Nanobody replacements at the surface of a sulfotransferase family protein

The target is a sulfotransferase family protein, or possibly one domain of it, and the binder is a nanobody.

Target sequence: MKYIFVAGAPGSKWSSVCKNIYYSDSIDQTDASEDREYWHDASGQLDLMHIGAYFDPGMEFGDFFDNINKYTKEECEVEFDRPFSGEGVRIIKSHVFAHHIDFLKDNWPDCPIVLVHRDNDACIGWWVRCGHFDITYPLYHKYYVNLKEMSKIIDDQNRDIVNAWKRYGGISPRDNRDLADILKINQPSEEYEQDYNLKDIGVKVI

Starting nanobody: EVQLVESGGGVVQPGGSLRLSCVASRIISRLENVAWYRQTPGNQRDWLATIGRNDFIIYADSVKGRFTVSRDNAKNTVYLQMNSLRPEDTALYYCRDYTTDYWGQGTLVTVSS

Modelled complex:
């Protein structure tokens, strides 16, 4: 197992799921840097969104991921590996993976995919509450256009995640400890443990 | 339908250099994500290098350090600079535009003494 793929719609709290596994000793953390800590300040309280490399069109990595299914396995692996220099399992997180689950399964059948789902309205509400329309991520413009287009992106990604669950099945972790066991990684640091028993959040590993 | 035209192929001695060009027709307004491939008879096309949006550039291990890809947006052209050529680099070379999924017809490179 070289990679753990993570997908979730904007506002799904998929970033919290990523953080919960990131601090495992099994994970290559060499992609971390101050330049790759993405913060937002919703309601005057600074909150860390992402740690390490974040792969999507317009980000530092993953510029072709909206069309990843047209690329060879070798092209993808060069990009996946680019921010890393250490040992361990590499977390590759991208929103657009929601649309390319079959491609990932076909090319990396031995690598788990962590799929995060959250009710569409909850995703939109969280996105707005975090102030994401009022802050600047690195330049990917599509997700910040307006509420209507963001809602469609969330709907489409959540639909494809649910369809992937139906097609591949998968395992729902009971908690963060169970998630690490399912992924076959060492337990992460206790200080990043989060309760997945929120009513609106679903996680499956396929 | 031919939407991409490769050029710059030819015969060169081992250790030599060639520069290939991939020019988009007027129908393709902008080359954003372009790869170079090569093919020998009876074999699948082998990926060599990709140049994409922004500063995205990657190479296959077999050509890294010898081949360089670049783009001239004003000419709507992508280049492949091939240095330190070897007999095993003899092939038909193609460019592919990932946005339109068009392929060129290829340009032949022959490396022989």
């Amino acid at each position: 197992m070289k990679y753990i793929f993570v997908a979730g719609a904007p506002g799904s709290k998929w970033s919290s799921v990523c953080k919960n596994i990131y601090y495992s000793d099994s994970i290559d953390q060499t992609d971390a840097s101050e330049d790759r800590e993405y913060w937002h300040d919703a309601s005057g309280q600074l909150d860390l969104m992402h740690i390490g490399a974040y792969f999507d069109p317009g980000m530092e990595f993953g510029d072709f991921f909206d069309n990843i299914n047209k690329y060879t396995k070798e092209e993808c692996e060069v990009e996946f590996d680019r921010p890393f220099s250490g040992e361990g399992v590499r977390i590759i997180k991208s929103h657009v993976f929601a649309h390319h689950i079959d491609f990932l399964k076909d090319n990396w059948p031995d690598c788990p995919i962590v799929l995060v789902h959250r009710d569409n309205d909850a995703c939109i509400g969280w996105w707005v509450r975090c102030g994401h329309f009022d802050i600047t991520y690195p330049l990917y413009h599509k997700y910040y256009v307006n509420l209507k287009e963001m809602s469609k992106i969330i709907d489409d990604q959540n639909r494809d995640i649910v369809n992937a669950w139906k097609r591949y099945g998968g395992i729902s972790p009971r908690d963060n400890r169970d998630l690490a066991d399912i992924l076959k990684i060492n337990q992460p640091s206790e200080e990043y443990e989060q309760d997945y028993n929120l009513k609106d959040i679903g996680v499956k590993v396929i | 339908e031919v939407q991409l035209v490769e050029s710059g192929g030819g015969v060169v001695q081992p250790g030599g250099s060639l520069r290939l060009s991939c020019v988009a027709s007027r129908i393709i307004s902008r080359l954003e994500n372009v790869a170079w491939y090569r093919q020998t008879p009876g074999n699948q096309r082998d990926w060599l290098a990709t140049i994409g949006r922004n500063d995205f550039i990657i190479y296959a291990d077999s050509v890294k350090g010898r081949f360089t890809v670049s783009r001239d947006n004003a000419k709507n052209t992508v280049y492949l600079q091939m240095n330190s050529l070897r007999p095993e680099d003899t092939a038909l070379y193609y460019c592919r535009d990932y946005t339109t999924d068009y392929w060129g017809q290829g340009t032949l490179v022959t490396v022989s003494s």

The target's site comprises helical residues Asp63, Phe64, Lys70, Glu74, Glu75, Val78 and Glu79, with loop residues Tyr71 and Thr72. Numbering is sequential along each chain, without an antibody scheme. All structures and binding changes here are computed predictions, not observations. Each variant is made from, and compared with, the best so far, called the working design.

1. Q: Binder Thr99, in CDR3, only grazes target Lys70. What does Thr99→Tyr do? A: The predicted effect is negative, and the starting design stays. No reliable binding pose emerges, so the cause is uncertain, but a large ring may be hard to accommodate here.

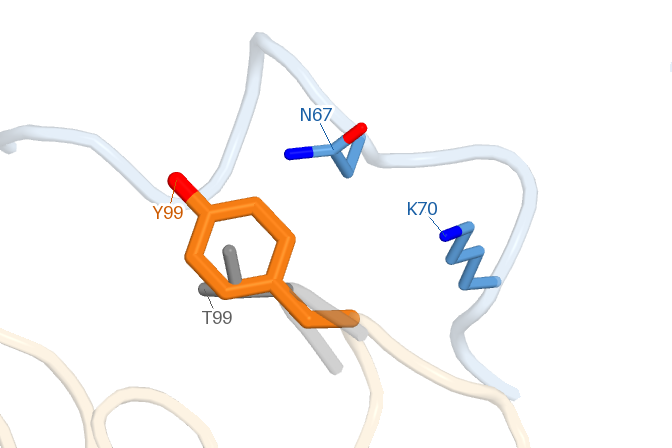
Thr99→Tyr near target Asn67 and Lys70, with the old side chain gray, the new one orange and target residues blue. The close-ups each come from a single predicted structure, whose polar contacts are dashed; only those that persist from model to model count as bonds in the text.

2. Q: Binder Asn54, in CDR2, hydrogen-bonds to target Asp63. How does Asn54→Lys fare? A: It is predicted to be damaging and is dropped. Lysine could in principle pair with aspartate, yet the variant has no dependable pose. The contacts do not explain why.

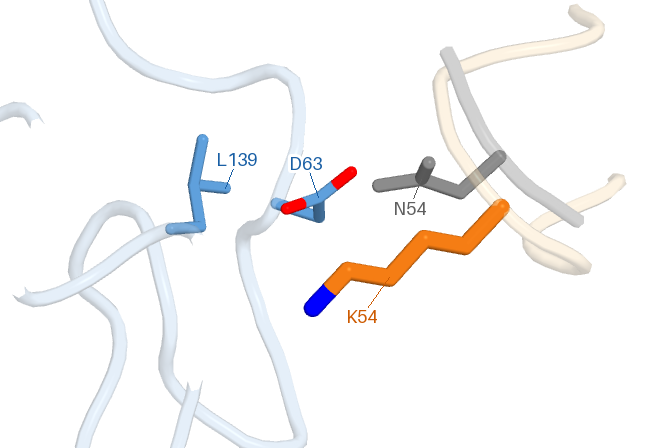
Asn54→Lys with target Asp63 and Leu139.

3. Q: Binder Ile58, in CDR2, lies against target Glu75 and Val78, while binder Thr99 brushes target Lys70. What follows from Ile58→Leu + Thr99→Asp? A: The modelled interface improves greatly, and this becomes the working design. Leu58 reaches target Phe64 and Glu79 as well as the earlier pair, and Asp99 forms a salt bridge with target Lys70. Binder Phe56 gains contact with target Tyr71. In exchange, binder Arg53 and Asn54 lose hydrogen bonds to target Asp63, and Arg53 gives up its salt bridge with target Asp66 and nears the like charge of Lys70. Broader packing and the new charge pair could both help, but their contributions cannot be separated.

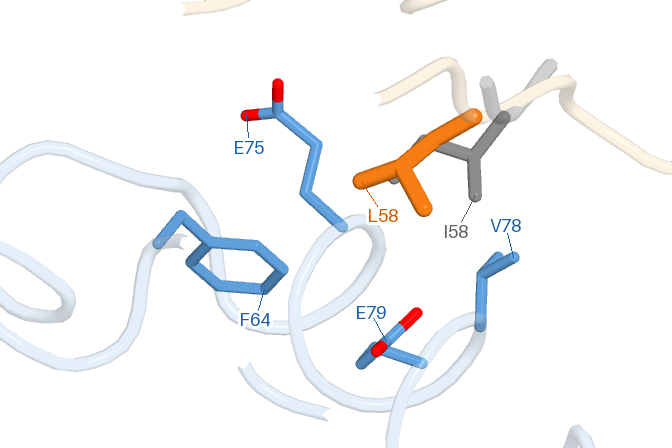
Ile58→Leu with target Phe64, Glu75, Val78 and Glu79.

4. Q: In CDR2, binder Phe56 rests on target Phe64 and Tyr71, and binder Leu58 on target Phe64, Glu75, Val78 and Glu79. What about Phe56→Leu + Leu58→Asn? A: The modelled interface deteriorates sharply, leaving no credible pose, and the pair is discarded. Losing a ring and making its neighbour polar probably weakens the hydrophobic packing, though either replacement could be responsible.

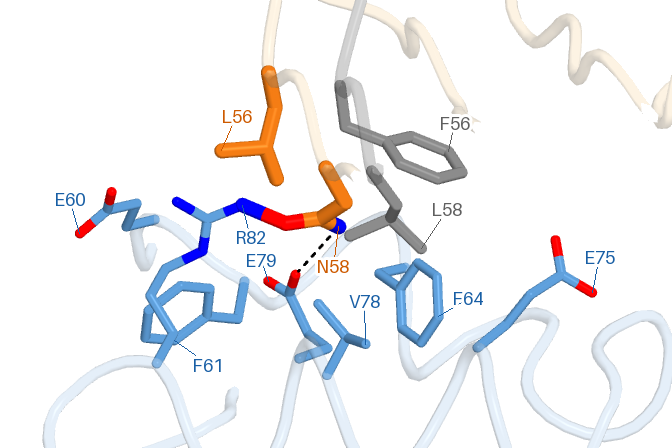
Phe56→Leu + Leu58→Asn amid target Phe64, Glu75, Val78 and Glu79.

5. Q: The same two binder residues share contact with target Phe64. What happens with Phe56→Tyr + Leu58→Tyr? A: The predicted effect is strongly negative, so the working design stands. The variant cannot be placed with confidence. Two tyrosines add bulk and hydroxyl groups, which may be more than this patch can accept.

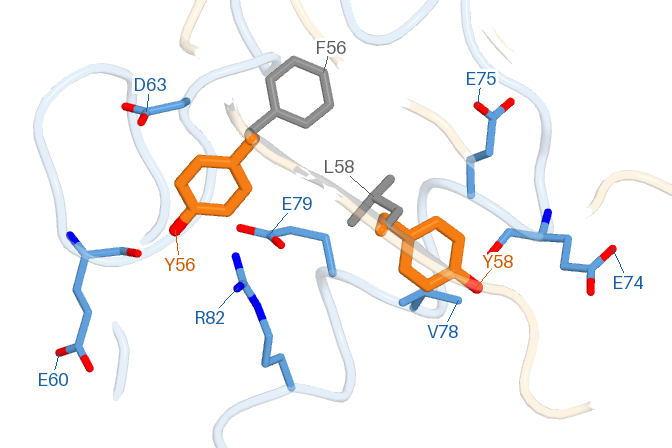
Leu58→Tyr + Phe56→Tyr laid onto the earlier pose, near target Asp63, Glu75, Val78 and Glu79.

6. Q: What does Phe56→Tyr do alone, where the binder's ring meets target Phe64 and Tyr71? A: It is predicted to be damaging, though less so than the double replacement, and is not kept. Tyr56 lies against target Asp63 and Phe64 and leaves Tyr71. Binder Tyr37 picks up target Thr72 and binder Arg53 moves away from target Lys70, but Leu58 loses target Glu75 and Asp99 loses its salt bridge. The hydroxyl seems to reposition the ring and disturb other contacts. The comparison also suggests that Tyr58 adds harm in variant 5.

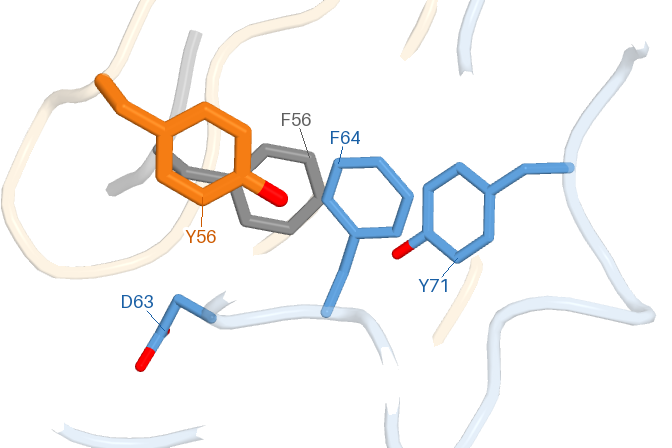
Phe56→Tyr with target Asp63, Phe64 and Tyr71.

7. Q: Binder Asn33, in CDR1, hydrogen-bonds to target Tyr71. What is the effect of Asn33→Ile? A: It is predicted to be advantageous and joins the working design. Ile33 sits against target Lys70 and Tyr71. Binder Thr50 now packs against target Glu75, and binder Phe56 trades target Tyr71 for Glu79. Covering the tyrosine ring and the lysine's hydrocarbon stem is probably worth more than an exposed hydrogen bond, for which water competes.

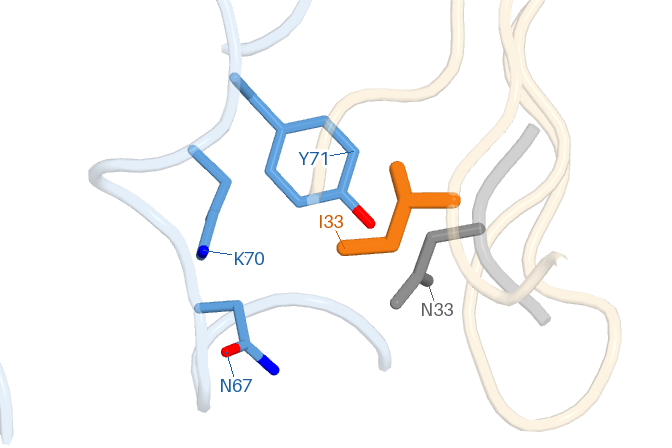
Asn33→Ile with target Asn67, Lys70 and Tyr71.

8. Q: Binder Ala35, in CDR1, makes only marginal contact with target Glu75. How does Ala35→Asn fare? A: The modelled interface deteriorates severely, and alanine stays. No trustworthy pose is found. Binder Trp47, Thr50 and Tyr98 hydrogen-bond to that glutamate in the starting design, so a larger side chain may crowd an already occupied spot.

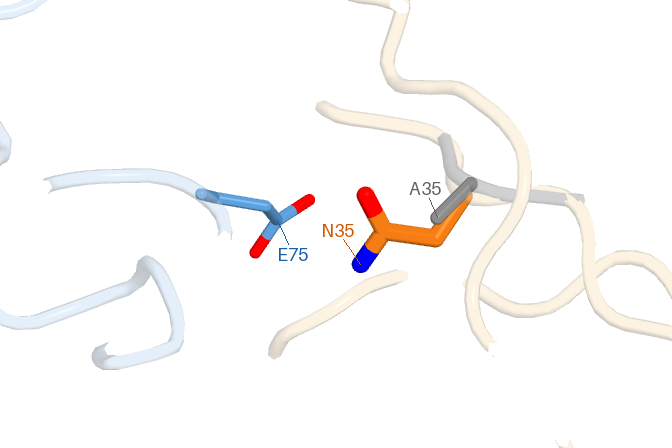
Ala35→Asn laid onto the earlier pose, beside target Glu75.

9. Q: Binder Gly52, in CDR2, just brushes target Tyr71. What comes of Gly52→Asn? A: The predicted effect is positive, and Asn52 is carried forward. It makes only faint contact with target Asp63 and Tyr71, too little to explain the gain. Replacing a flexible glycine might steady the loop, but that is conjecture.

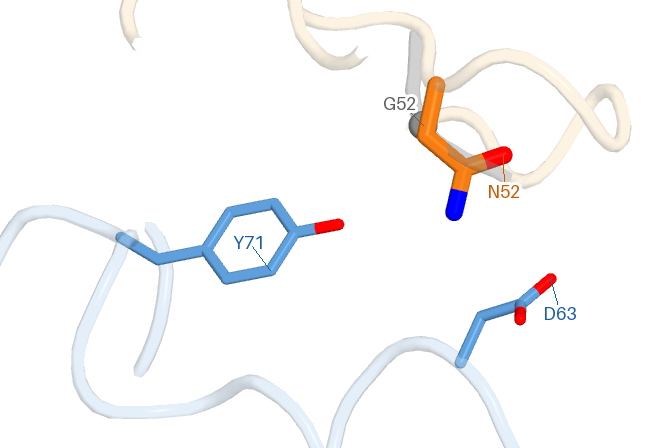
Gly52→Asn with target Asp63 and Tyr71.

10. Q: Binder Ile33 covers target Lys70 and Tyr71, and binder Phe56 lies on target Phe64 and Glu79. What does Ile33→Met + Phe56→Ile do? A: The pair is predicted to be very damaging and is set aside. There is no reliable pose. Both new side chains are hydrophobic, which suggests that shape matters too, at one position or both.

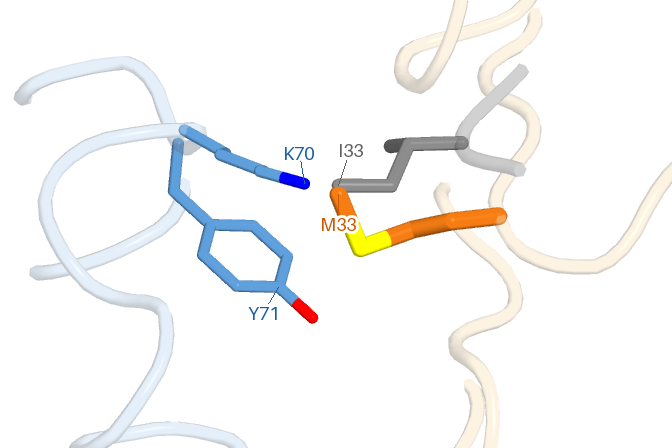
Ile33→Met with target Lys70 and Tyr71.

11. Q: In the current working design, binder Asp99 has only a glancing contact with target Lys70. What about Asp99→Tyr? A: The predicted effect is strongly negative, with no dependable pose, and aspartate remains. Tyrosine has now fared poorly in place of both threonine and aspartate, so its bulk is a likelier common cause than loss of charge.

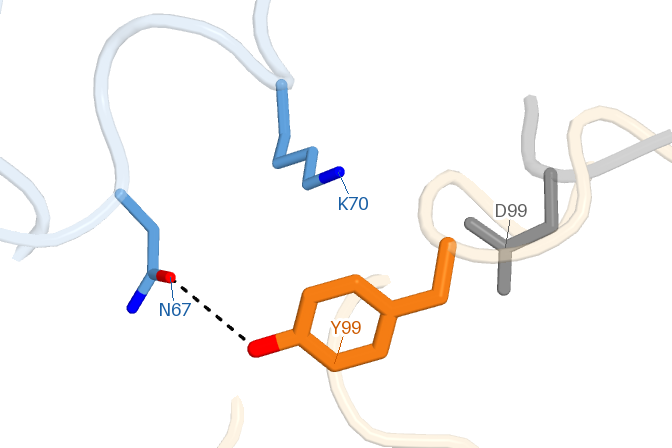
Asp99→Tyr near target Asn67 and Lys70.

12. Q: Binder Asn54 again hydrogen-bonds to target Asp63 and packs against it, while binder Tyr59, also in CDR2, skims target Val78. What follows from Asn54→Arg + Tyr59→Val? A: The pair is predicted to be tolerated, with essentially no change, and is not adopted. Arg54 keeps the packing and forms a salt bridge with target Asp63, Val59 remains peripheral, and binder Leu58 gains target Tyr71. One polar link may simply substitute for another. Positive charge at 54 is thus not excluded, despite the result for lysine in an earlier background.

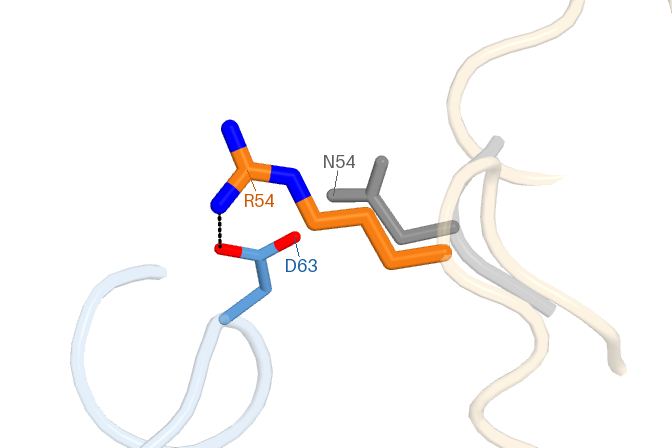
Asn54→Arg with target Asp63.

13. Q: Binder Tyr98, in CDR3, both hydrogen-bonds to target Glu75 and lies against it. How does Tyr98→Leu fare? A: The modelled interface deteriorates greatly, so tyrosine stays. The nanobody shifts to a different pose, and Leu98 has no consistent target contact. Leucine offers neither ring nor hydroxyl, suggesting that Tyr98 helps fix the binder's position.

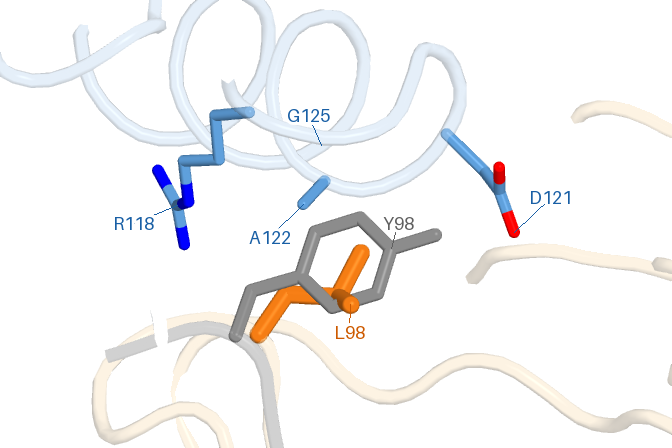
Tyr98→Leu with the old binder laid onto the new pose, near target Arg118, Asp121, Ala122 and Gly125.

14. Q: Binder Asn54 and Tyr98 hydrogen-bond to target Asp63 and Glu75, respectively. What happens with Asn54→Gly + Tyr98→Phe? A: The pair is predicted to be highly damaging and is dropped. No credible pose remains. Removing hydrogen-bonding groups from two acidic partners is a plausible cause, but this does not isolate the value of the Tyr98 hydroxyl.

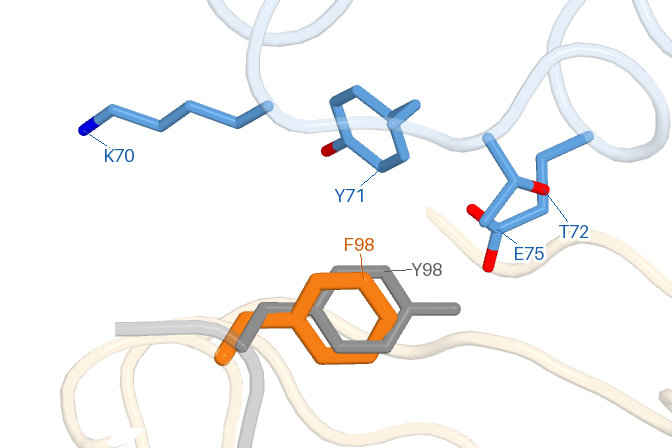
Tyr98→Phe laid onto the earlier pose, with target Lys70, Tyr71, Thr72 and Glu75.

15. Q: Binder Phe56 rests against target Phe64 and Glu79. What is the effect of Phe56→Ser? A: The predicted effect is negative and large, and phenylalanine is retained. Ser56 keeps no stable hold on the target, and binder Ile33 loses target Lys70. Serine is probably too small and polar to replace the ring, whose packing seems to support contacts elsewhere.

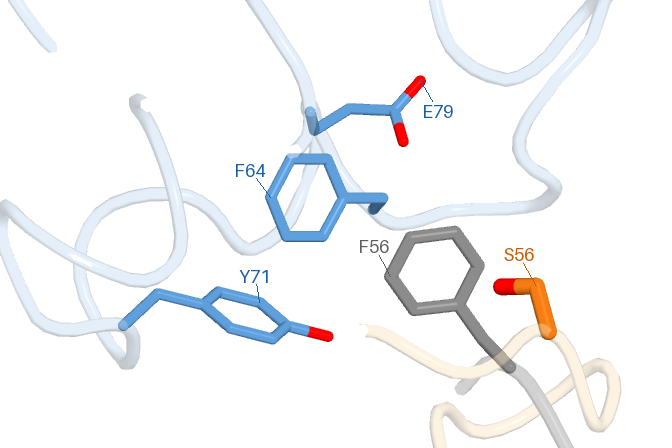
Phe56→Ser with target Phe64, Tyr71 and Glu79.

16. Q: Binder Ile33 meets target Lys70 and Tyr71, and binder Phe56 meets target Phe64 and Glu79. What does Ile33→Leu + Phe56→Gly do? A: The modelled interface deteriorates sharply, with no reliable pose, and neither is kept. Given the serine result, losing the ring could be enough, so little can be concluded about Leu33.

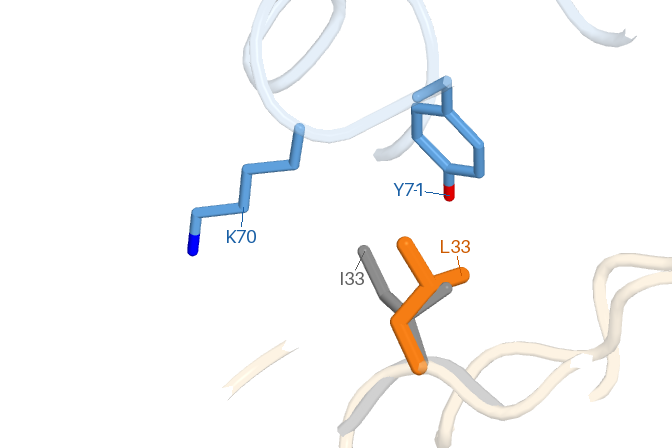
Ile33→Leu laid onto the earlier pose, with target Lys70 and Tyr71.

17. Q: Binder Leu58 now lies against target Glu75 and Glu79. What comes of Leu58→Phe? A: It is predicted to be very damaging, and leucine stays. Phe58 contacts target Phe64, Tyr71 and Val78 instead, while binder Phe56 loses target Phe64 and binder Ile33 loses target Lys70. The larger ring appears to find hydrophobic partners at its neighbours' expense.

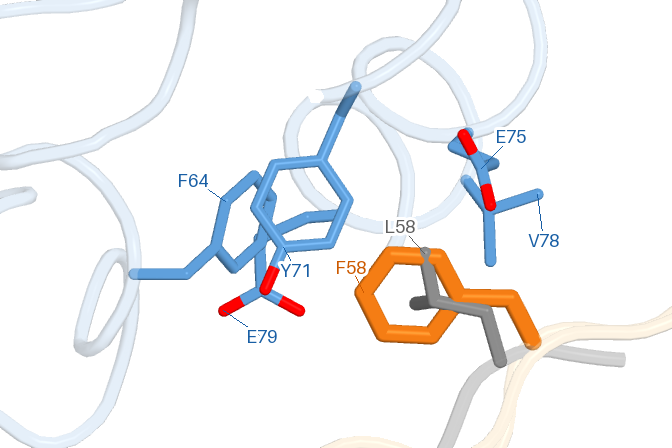
Leu58→Phe with target Phe64, Tyr71, Glu75, Val78 and Glu79.

The best design overall is variant 9, carrying Asn33→Ile + Gly52→Asn + Ile58→Leu + Thr99→Asp. Its interface is modelled with confidence and is predicted to be much better than the starting one.

Final nanobody: EVQLVESGGGVVQPGGSLRLSCVASRIISRLEIVAWYRQTPGNQRDWLATINRNDFILYADSVKGRFTVSRDNAKNTVYLQMNSLRPEDTALYYCRDYDTDYWGQGTLVTVSS

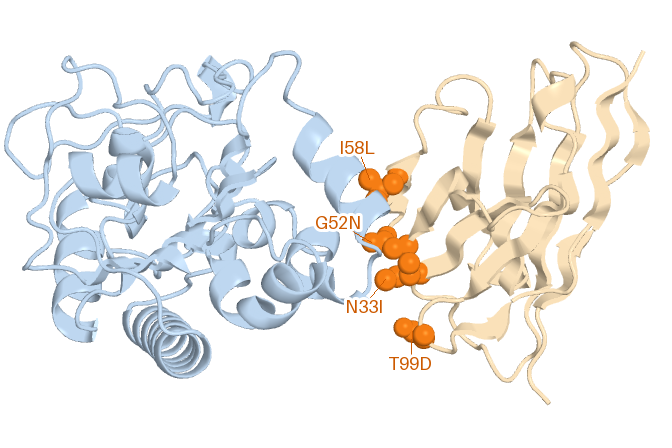
The whole final complex, with the target pale blue, the binder pale orange and side chains that differ from the start as orange spheres.

The predictions favor a binder that surrounds target Glu75 with hydrogen-bonding groups and packs closely on either side. Binder Trp47, Thr50 and Tyr98 supply those bonds, with Trp47 also covering target Glu74 and Val78, although only Tyr98 was varied. The preferred packing comes from isoleucine at binder 33 against target Lys70 and Tyr71, phenylalanine at 56 against target Phe64 and Glu79, and a medium-sized aliphatic residue such as leucine at 58 against target Glu75 and Glu79. Binder 54 suits a polar partner for target Asp63, either asparagine or possibly arginine. Asparagine at 52 is favored for unclear reasons, and aspartate at 99 is retained without separate evidence of its benefit.

The predictions argue against tyrosine at binder 99, aromatic rings at 58, enlarging Ala35 to asparagine, lysine at 54 and leucine at 98. Above all they favor keeping Phe56, since every variant that replaces it fares worse, even when only a hydroxyl is added.